# A nanobody against a SiaC family protein

The starting design is a 119-residue nanobody that rests all three CDRs and part of its framework against the target, a SiaC family regulatory phosphoprotein domain-containing protein from Flavobacteriales. All structures and outcomes here are computed predictions, untested by experiment.

Target: MKFHNLCIGTNGSFEVYQKITNLLGVNPNEEEGFEIWTYQVVTYEEDEYFDYINAFLNLLEPNFEKLKDLNIYQEDVTIWLFYEYEKQCSMSFNPQETKRLGESGVSLNIDCIKKEIYK

Starting design: QVQLVESGGGLVQAGGSLRLSCGASGTSVSKYIMGWYRQASGKQRELVASINTDGETYYADSVKGRFTISRDNAKNTVYLQMNSLKPEDTAVYYCKALRFEKGRWHIYWGQGTQVTVSS

Modelled complex:
Amino acid sequence: MKFHNLCIGTNGSFEVYQKITNLLGVNPNEEEGFEIWTYQVVTYEEDEYFDYINAFLNLLEPNFEKLKDLNIYQEDVTIWLFYEYEKQCSMSFNPQETKRLGESGVSLNIDCIKKEIYK
Amino acid sequence: QVQLVESGGGLVQAGGSLRLSCGASGTSVSKYIMGWYRQASGKQRELVASINTDGETYYADSVKGRFTISRDNAKNTVYLQMNSLKPEDTAVYYCKALRFEKGRWHIYWGQGTQVTVSS
Repeated sequence: MKFHNLCIGTNGSFEVYQKITNLLGVNPNEEEGFEIWTYQVVTYEEDEYFDYINAFLNLLEPNFEKLKDLNIYQEDVTIWLFYEYEKQCSMSFNPQETKRLGESGVSLNIDCIKKEIYK
Repeated sequence: QVQLVESGGGLVQAGGSLRLSCGASGTSVSKYIMGWYRQASGKQRELVASINTDGETYYADSVKGRFTISRDNAKNTVYLQMNSLKPEDTAVYYCKALRFEKGRWHIYWGQGTQVTVSS
């Protein structure tokens, strides 16, 4: 199971949190409070690959200037992969998407967690 | 290195008041978004109040007008003044410190302090 998160720091402003939702047009995960605006896409092993890096950059790139108007800069934005794996935590990154991510100034963070199976 | 220690919880009659304290060590509270969360038995943890690095405050609707968050930088302490307490305010109250710095989230939780409001 994979959790793909787009995370944006709000400096603890609920108004900024609401404005990010309106600006990006997607609904955040509200369980973590509003200090971090989090849009999450979950996939399972049987699902097709979700191209989260390009999907999240597609949301961000048209809106970087408007995010700056909210005092949100590239250093306030992070893409996360939480990879809950059974046997191997395998991933690959093609040269085009790594170049795009590097030019965006947005950080990618990955956490691989081995799934414990109870009998 | 950063540690948060809550104090000031206890048993109080409905309509009474308490002041919670969150003492920080290993860092300055002025650098963090500081928050109070609470978790009642069998419920999810919820944000009660926060204060950002600019001093802007947020309050959950259930506590507006009754609770006040404040920060004393000289004592490196954050307070939650709780007035007009109700049995529904019974929970473990947690202090949280959050700072976003260069693509990394720094999140710290205190151990919690029990507040019990009797009818």

Numbering is sequential along each chain, with no antibody scheme. In CDR2, Asn52, Thr53 and Asp54 hydrogen-bond to target Asn11, while Tyr58 lies against target Phe14 and Phe34. CDR1 adds Ile33 beside the Asn11 loop. Framework Tyr37 and Leu47 meet target Glu35 and Phe34, respectively, and CDR3 stretches across the target's strands.

Each trial mutates the parent, the best design so far.

## CDR2 and CDR3 on the target's loops and strands

Q: In trial 1, CDR2 Glu56 grazes target Ser13, and CDR3 Trp105 covers target Gly9 and Ile36. Following E56S/W105D, how does the binder compare with the parent?

A: It is predicted to bind far worse, and cannot be placed reliably. Putting a charge on a nonpolar patch may be costly, but the two mutations cannot be separated.

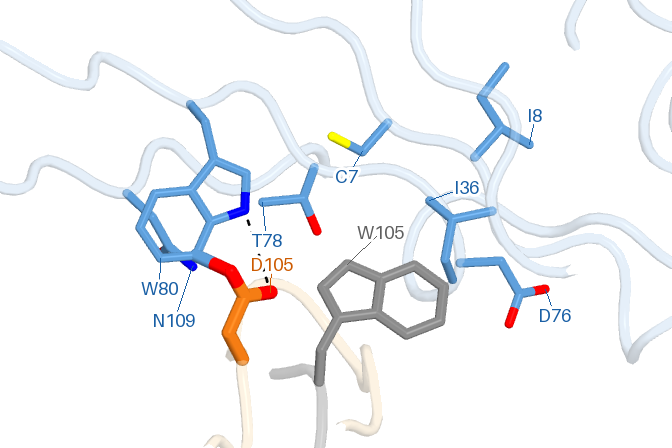
W105D near target Ile36, Thr78 and Trp80, with the old side chain gray, the new one orange and target residues blue. Throughout, dashed lines are the polar contacts of just the one model drawn; the text goes by what most predictions agree on, which may be fewer bonds.

Q: Binder Asn52 sits against target Asn11 and hydrogen-bonds to its backbone. Would N52Q, trial 2, strengthen the grip?

A: No, the predicted grip is much weaker, with no dependable binding arrangement. Glutamine keeps the amide, but its extra carbon probably spoils the hydrogen bond's geometry.

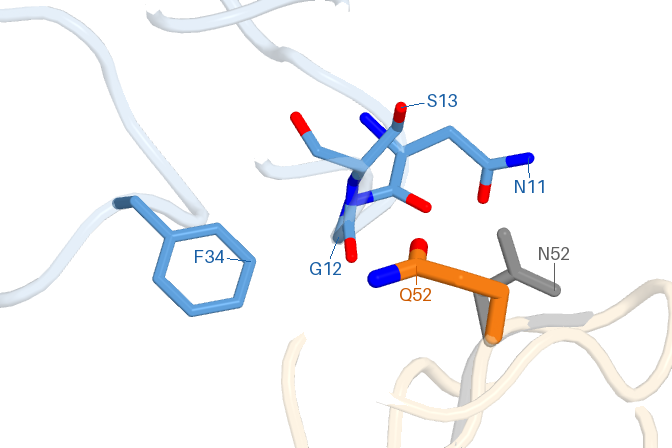
N52Q laid onto the parent's pose, near target Asn11, Gly12 and Ser13.

Q: Binder Tyr58 touches target Phe14 and Phe34, while CDR3 Lys96 just reaches target Glu35. Would binding be better or worse after Y58K/K96D, trial 3?

A: Far worse, the prediction suggests, and the pose is uncertain. Losing aromatic packing could be responsible, as could placing an acid near Glu35.

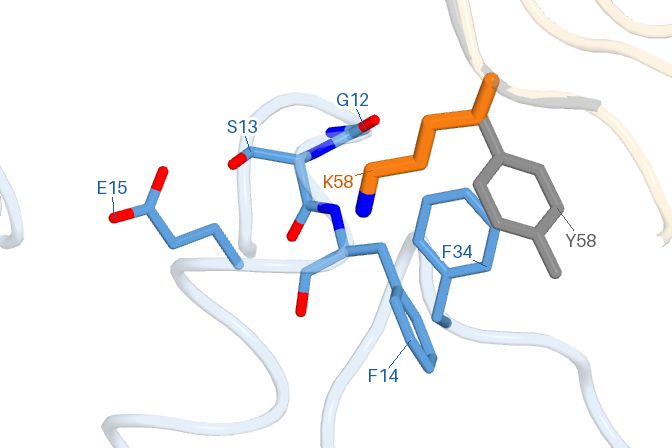
Y58K laid onto the parent's pose, near target Phe14 and Phe34.

Q: CDR3 Gly103 hydrogen-bonds through its backbone to target Asn109. What does G103F, trial 4, do to the strength of the complex?

A: Nothing notable is predicted, so the parent stays. Phe103 trades that bond for contact with target Glu75 and Ser107. Elsewhere, binder Tyr37 meets target Glu32, binder Arg45 forms a salt bridge with it, and binder Phe100 reaches target Thr78. The gains and the loss may cancel.

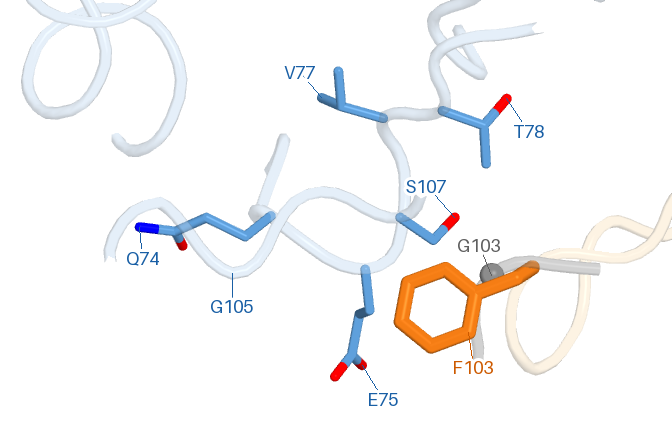
G103F near target Glu75, Thr78 and Ser107.

Q: Trial 5 returns to binder Asn52 and its bond to the backbone of target Asn11. Does N52S leave binding better or worse?

A: Much worse in the prediction, with no clear placement. Serine can hydrogen-bond but is probably too short. With glutamine also disfavored, the site seems to need asparagine's particular reach.

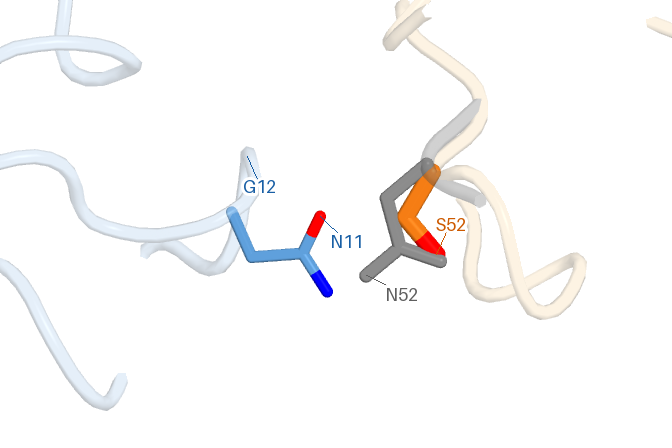
N52S laid onto the parent's pose, near target Asn11 and Gly12.

## CDR1 and the nonpolar patches

Q: Binder Ile33 rests on target Asn11 and Gly12, and binder Trp105 on target Gly9 and Ile36. Following I33V/W105Y, trial 6, how does binding compare?

A: Predicted binding is better, and this design becomes the parent. Val33 keeps both contacts, while Tyr105 keeps Ile36 and leaves Gly9. Smaller side chains of similar character may seat more easily, though neither mutation can claim the gain alone.

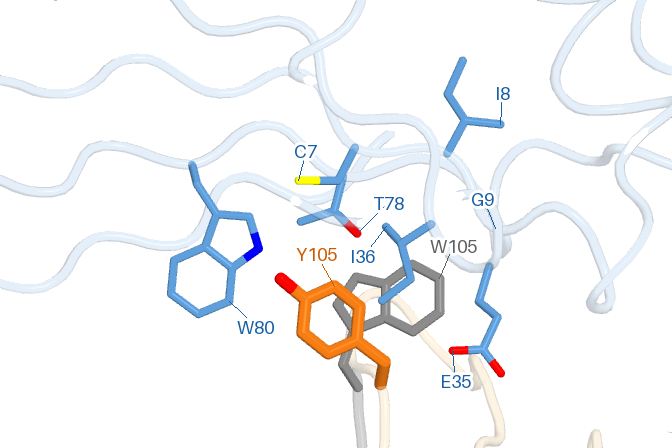
W105Y near target Gly9, Ile36, Thr78 and Trp80.

Q: In this parent, binder Tyr58 leans on target Phe34. Would Y58K alone, trial 7, tighten the grip?

A: No, the computed grip weakens sharply, and the binder's position is unresolved. A flexible, charged lysine is probably a poor partner for a phenyl ring.

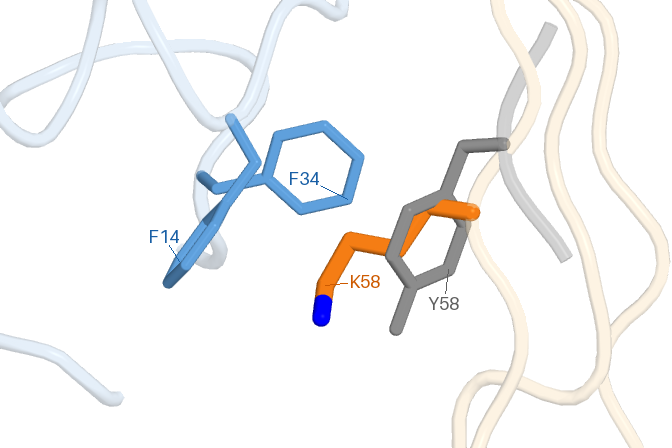
Y58K near target Phe14 and Phe34.

Q: CDR3 Leu98 lies against target Glu35 and Ile36. Would the binder do better or worse after L98R, trial 8?

A: Far worse, as modelled, and no trustworthy pose emerges. Arginine could in principle pair with Glu35, but nonpolar packing against Ile36 seems to matter more.

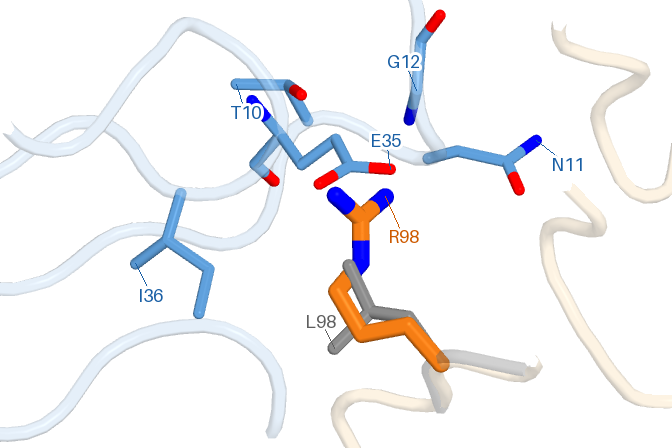
L98R laid onto the parent's pose, near target Glu35 and Ile36.

## The edges of CDR2 and the tip of CDR3

Q: Binder Glu56 sits near the like charge of target Glu15, and CDR3 Phe100 touches target Asp76. What does E56S/F100L, trial 9, do to the complex?

A: It greatly weakens the predicted complex, leaving its geometry in doubt. Any relief of charge repulsion is evidently outweighed, but the contacts do not show which mutation is responsible.

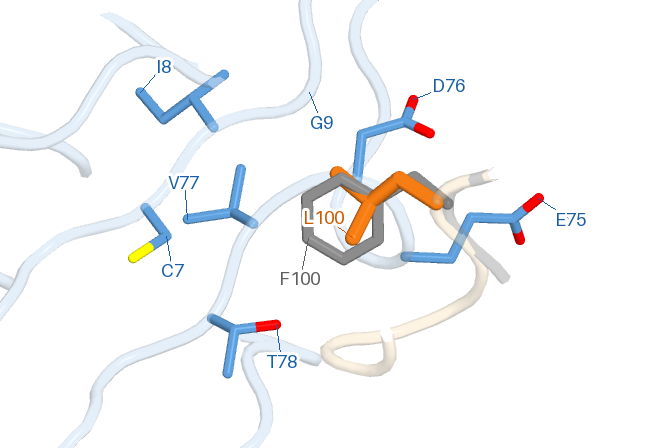
F100L laid onto the parent's pose, near target Glu75, Asp76 and Thr78.

Q: In CDR2, Ser50 brushes target Gly12, and Thr53 hydrogen-bonds to target Asn11 through both backbone and side chain. Does S50Y/T53H, trial 10, leave binding better or worse?

A: Far worse by computation, with no settled placement. Either larger residue might crowd the target loop, and histidine also removes threonine's hydroxyl.

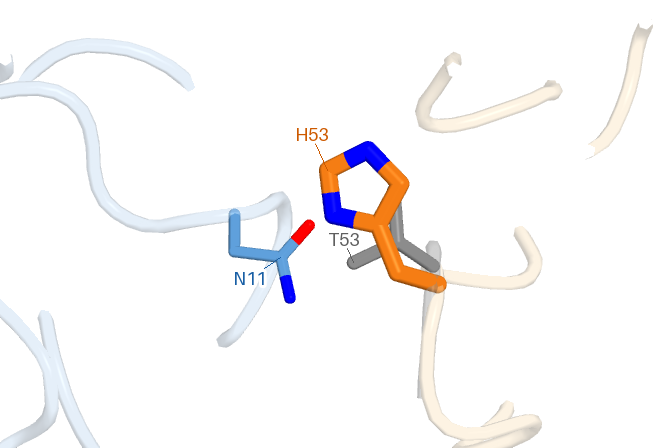
T53H laid onto the parent's pose, near target Asn11.

Q: The backbone of binder Gly103 now bonds to target Thr78 and Asn109. Following G103K, trial 11, how does the binder compare with the parent?

A: It is expected to bind far worse, and its pose is unreliable. Phenylalanine is tolerated in the earlier parent, so bulk alone is an unconvincing explanation. Lysine's charge or the changed surroundings may matter.

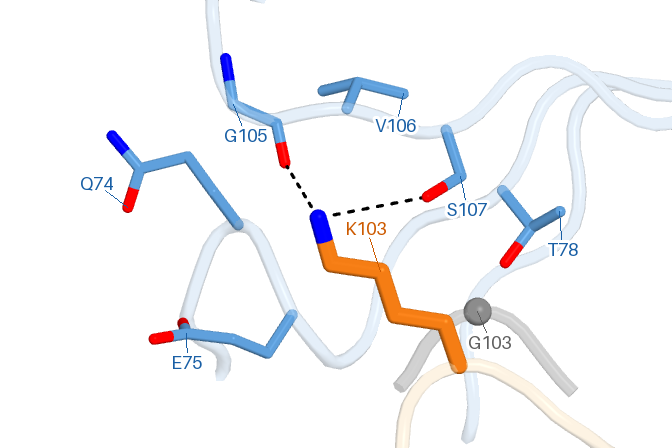
G103K near target Glu75, Thr78 and Ser107.

## The patch at target Phe14 and Phe34

Q: Binder Tyr58 holds its ring against target Phe34. Would Y58S, trial 12, strengthen the grip?

A: No, predicted binding falls steeply, without a convincing pose. Serine keeps a hydroxyl but loses the ring, probably leaving Phe34 uncovered.

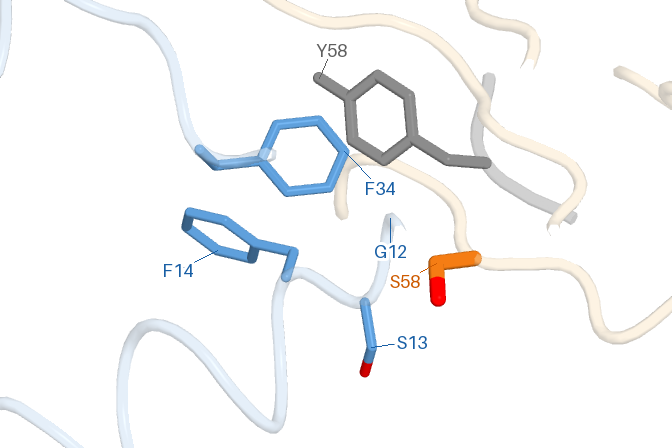
Y58S near target Phe14 and Phe34.

Q: Trial 13 offers target Phe34 an aliphatic partner in place of binder Tyr58. Is binding better or worse after Y58L?

A: Again far worse in the prediction, and the placement is unclear. Hydrophobicity alone seems insufficient: lysine, serine and leucine all lack tyrosine's flat aromatic face.

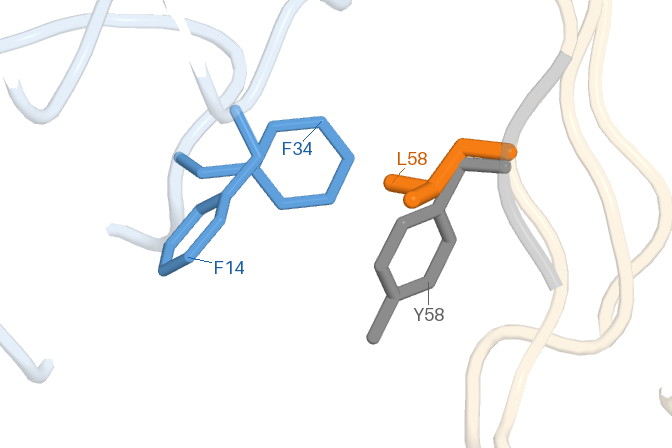
Y58L near target Phe14 and Phe34.

## Around target Ile36 and Asn11

Q: Binder Leu98 contacts target Glu35 and Ile36. What does L98F, trial 14, do to the strength of the complex?

A: It strengthens the modelled complex and is carried forward. Phe98 keeps both partners, and binder Phe100 gains contact with Ile36, although binder Tyr37 loses its hydrogen bond to Glu35. The ring probably fills this space better, without arginine's charge.

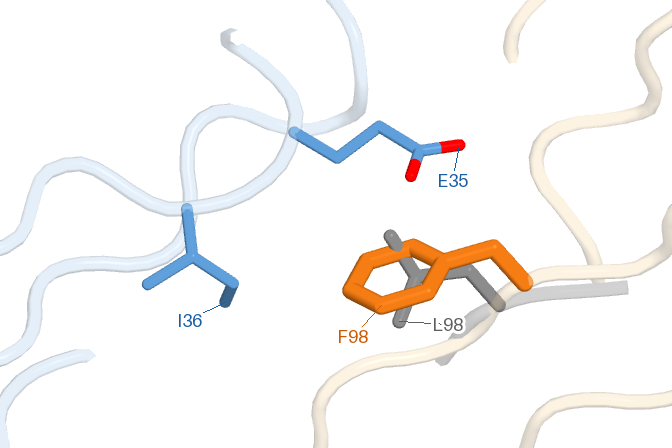
L98F near target Glu35 and Ile36.

Q: Binder Asn52 still touches target Asn11 and bonds to its backbone. Does N52S on this parent, trial 15, leave binding better or worse?

A: Far worse once more, as predicted, with no credible pose. The gains elsewhere apparently cannot replace what asparagine supplies.

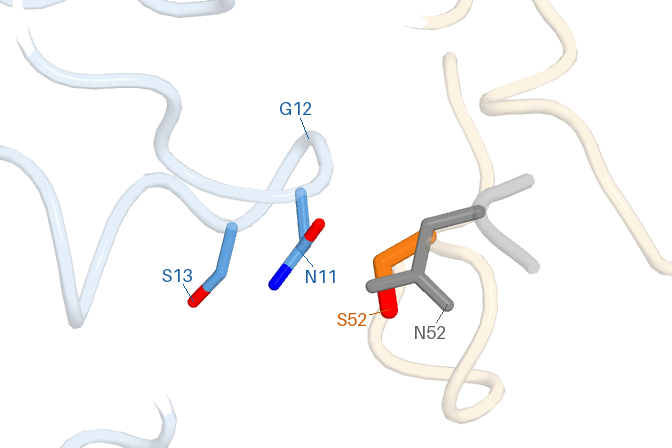
N52S near target Asn11, Gly12 and Ser13.

Q: Binder Phe100 now lies on target Gly9 and Ile36. Following F100L alone, trial 16, how does binding compare?

A: It is predicted to be far better, and this design becomes the parent. Leu100 rests on target Asp76. Binder Val33 gains contact with target Glu35, and binder Tyr37 regains its bond to Glu35 and touches target Glu32. Binder Gly103 loses its bond to target Thr78.

A smaller residue near Phe98 may let the interface settle. Trial 9 includes the same mutation, but with E56S and without Phe98, and either difference could explain the opposite outcome.

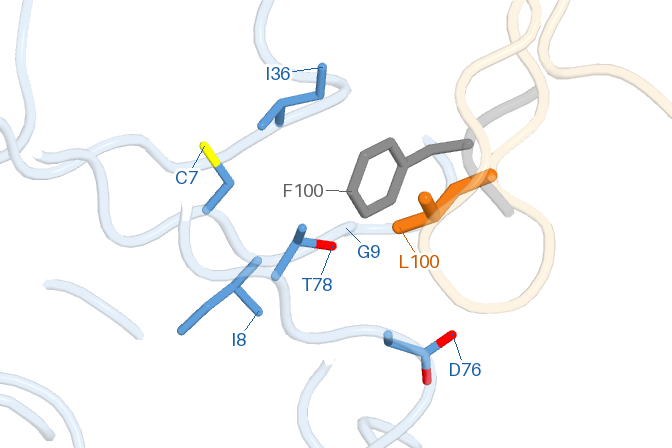
F100L near target Gly9, Ile36 and Asp76.

Q: Binder Val33 touches target Asn11, Gly12 and Glu35. Binder Tyr105 lies against target Ile36, Thr78 and Trp80, hydrogen-bonding to Thr78. Would V33I/Y105F, trial 17, strengthen the grip?

A: No, the predicted grip weakens, and the parent stays. Ile33 keeps the same partners. Phe105 retains the packing and adds target Cys7 but cannot bond to Thr78, and binder Glu56 loses a hydrogen bond to target Ser13. The missing hydroxyl is a plausible cause, though V33I may contribute.

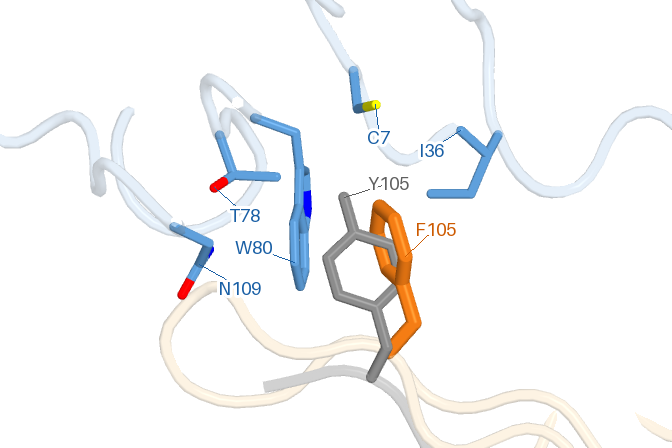
Y105F near target Cys7, Ile36, Thr78 and Trp80.

## What this target wants

The best design comes from trial 16. It carries I33V/L98F/F100L/W105Y and is predicted to bind far better than the start, through a confidently modelled interface.

Final design: QVQLVESGGGLVQAGGSLRLSCGASGTSVSKYVMGWYRQASGKQRELVASINTDGETYYADSVKGRFTISRDNAKNTVYLQMNSLKPEDTAVYYCKAFRLEKGRYHIYWGQGTQVTVSS

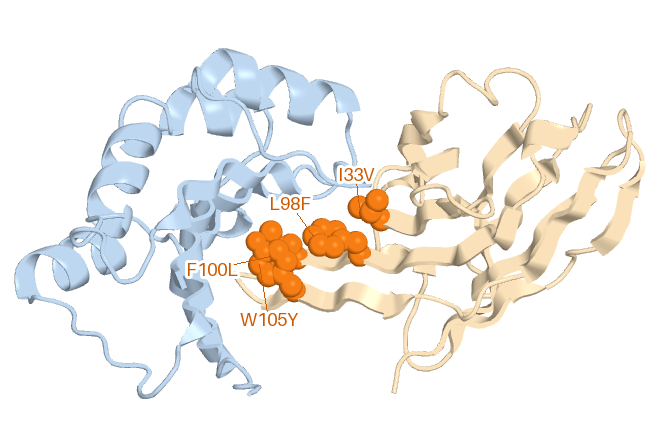
The final complex, with the target pale blue, the binder pale orange and side chains that differ from the start as orange spheres.

In CDR2, the predictions favor precise polar contacts around target Asn11, made by Asn52, Thr53 and Asp54, and an aromatic Tyr58 against target Phe14 and Phe34. In CDR3 they favor Phe98 on target Ile36, accompanied by the smaller Leu100. Tyr105, which offers both a ring and a hydrogen bond to target Thr78, is favored together with CDR1 Val33.

Around these, the final model pairs binder Arg45 with target Glu32, binder Lys96 and Tyr37 with target Glu35, and binder Glu56 with target Ser13, though no trial isolates their contributions.

The predictions argue against lengthening or shortening binder Asn52, removing the ring at 58, and placing arginine at 98 or lysine at 103. Acids at 96 or 105, serine at 56 and bulky residues at 50 and 53 are also suspect, but appear only in paired mutations.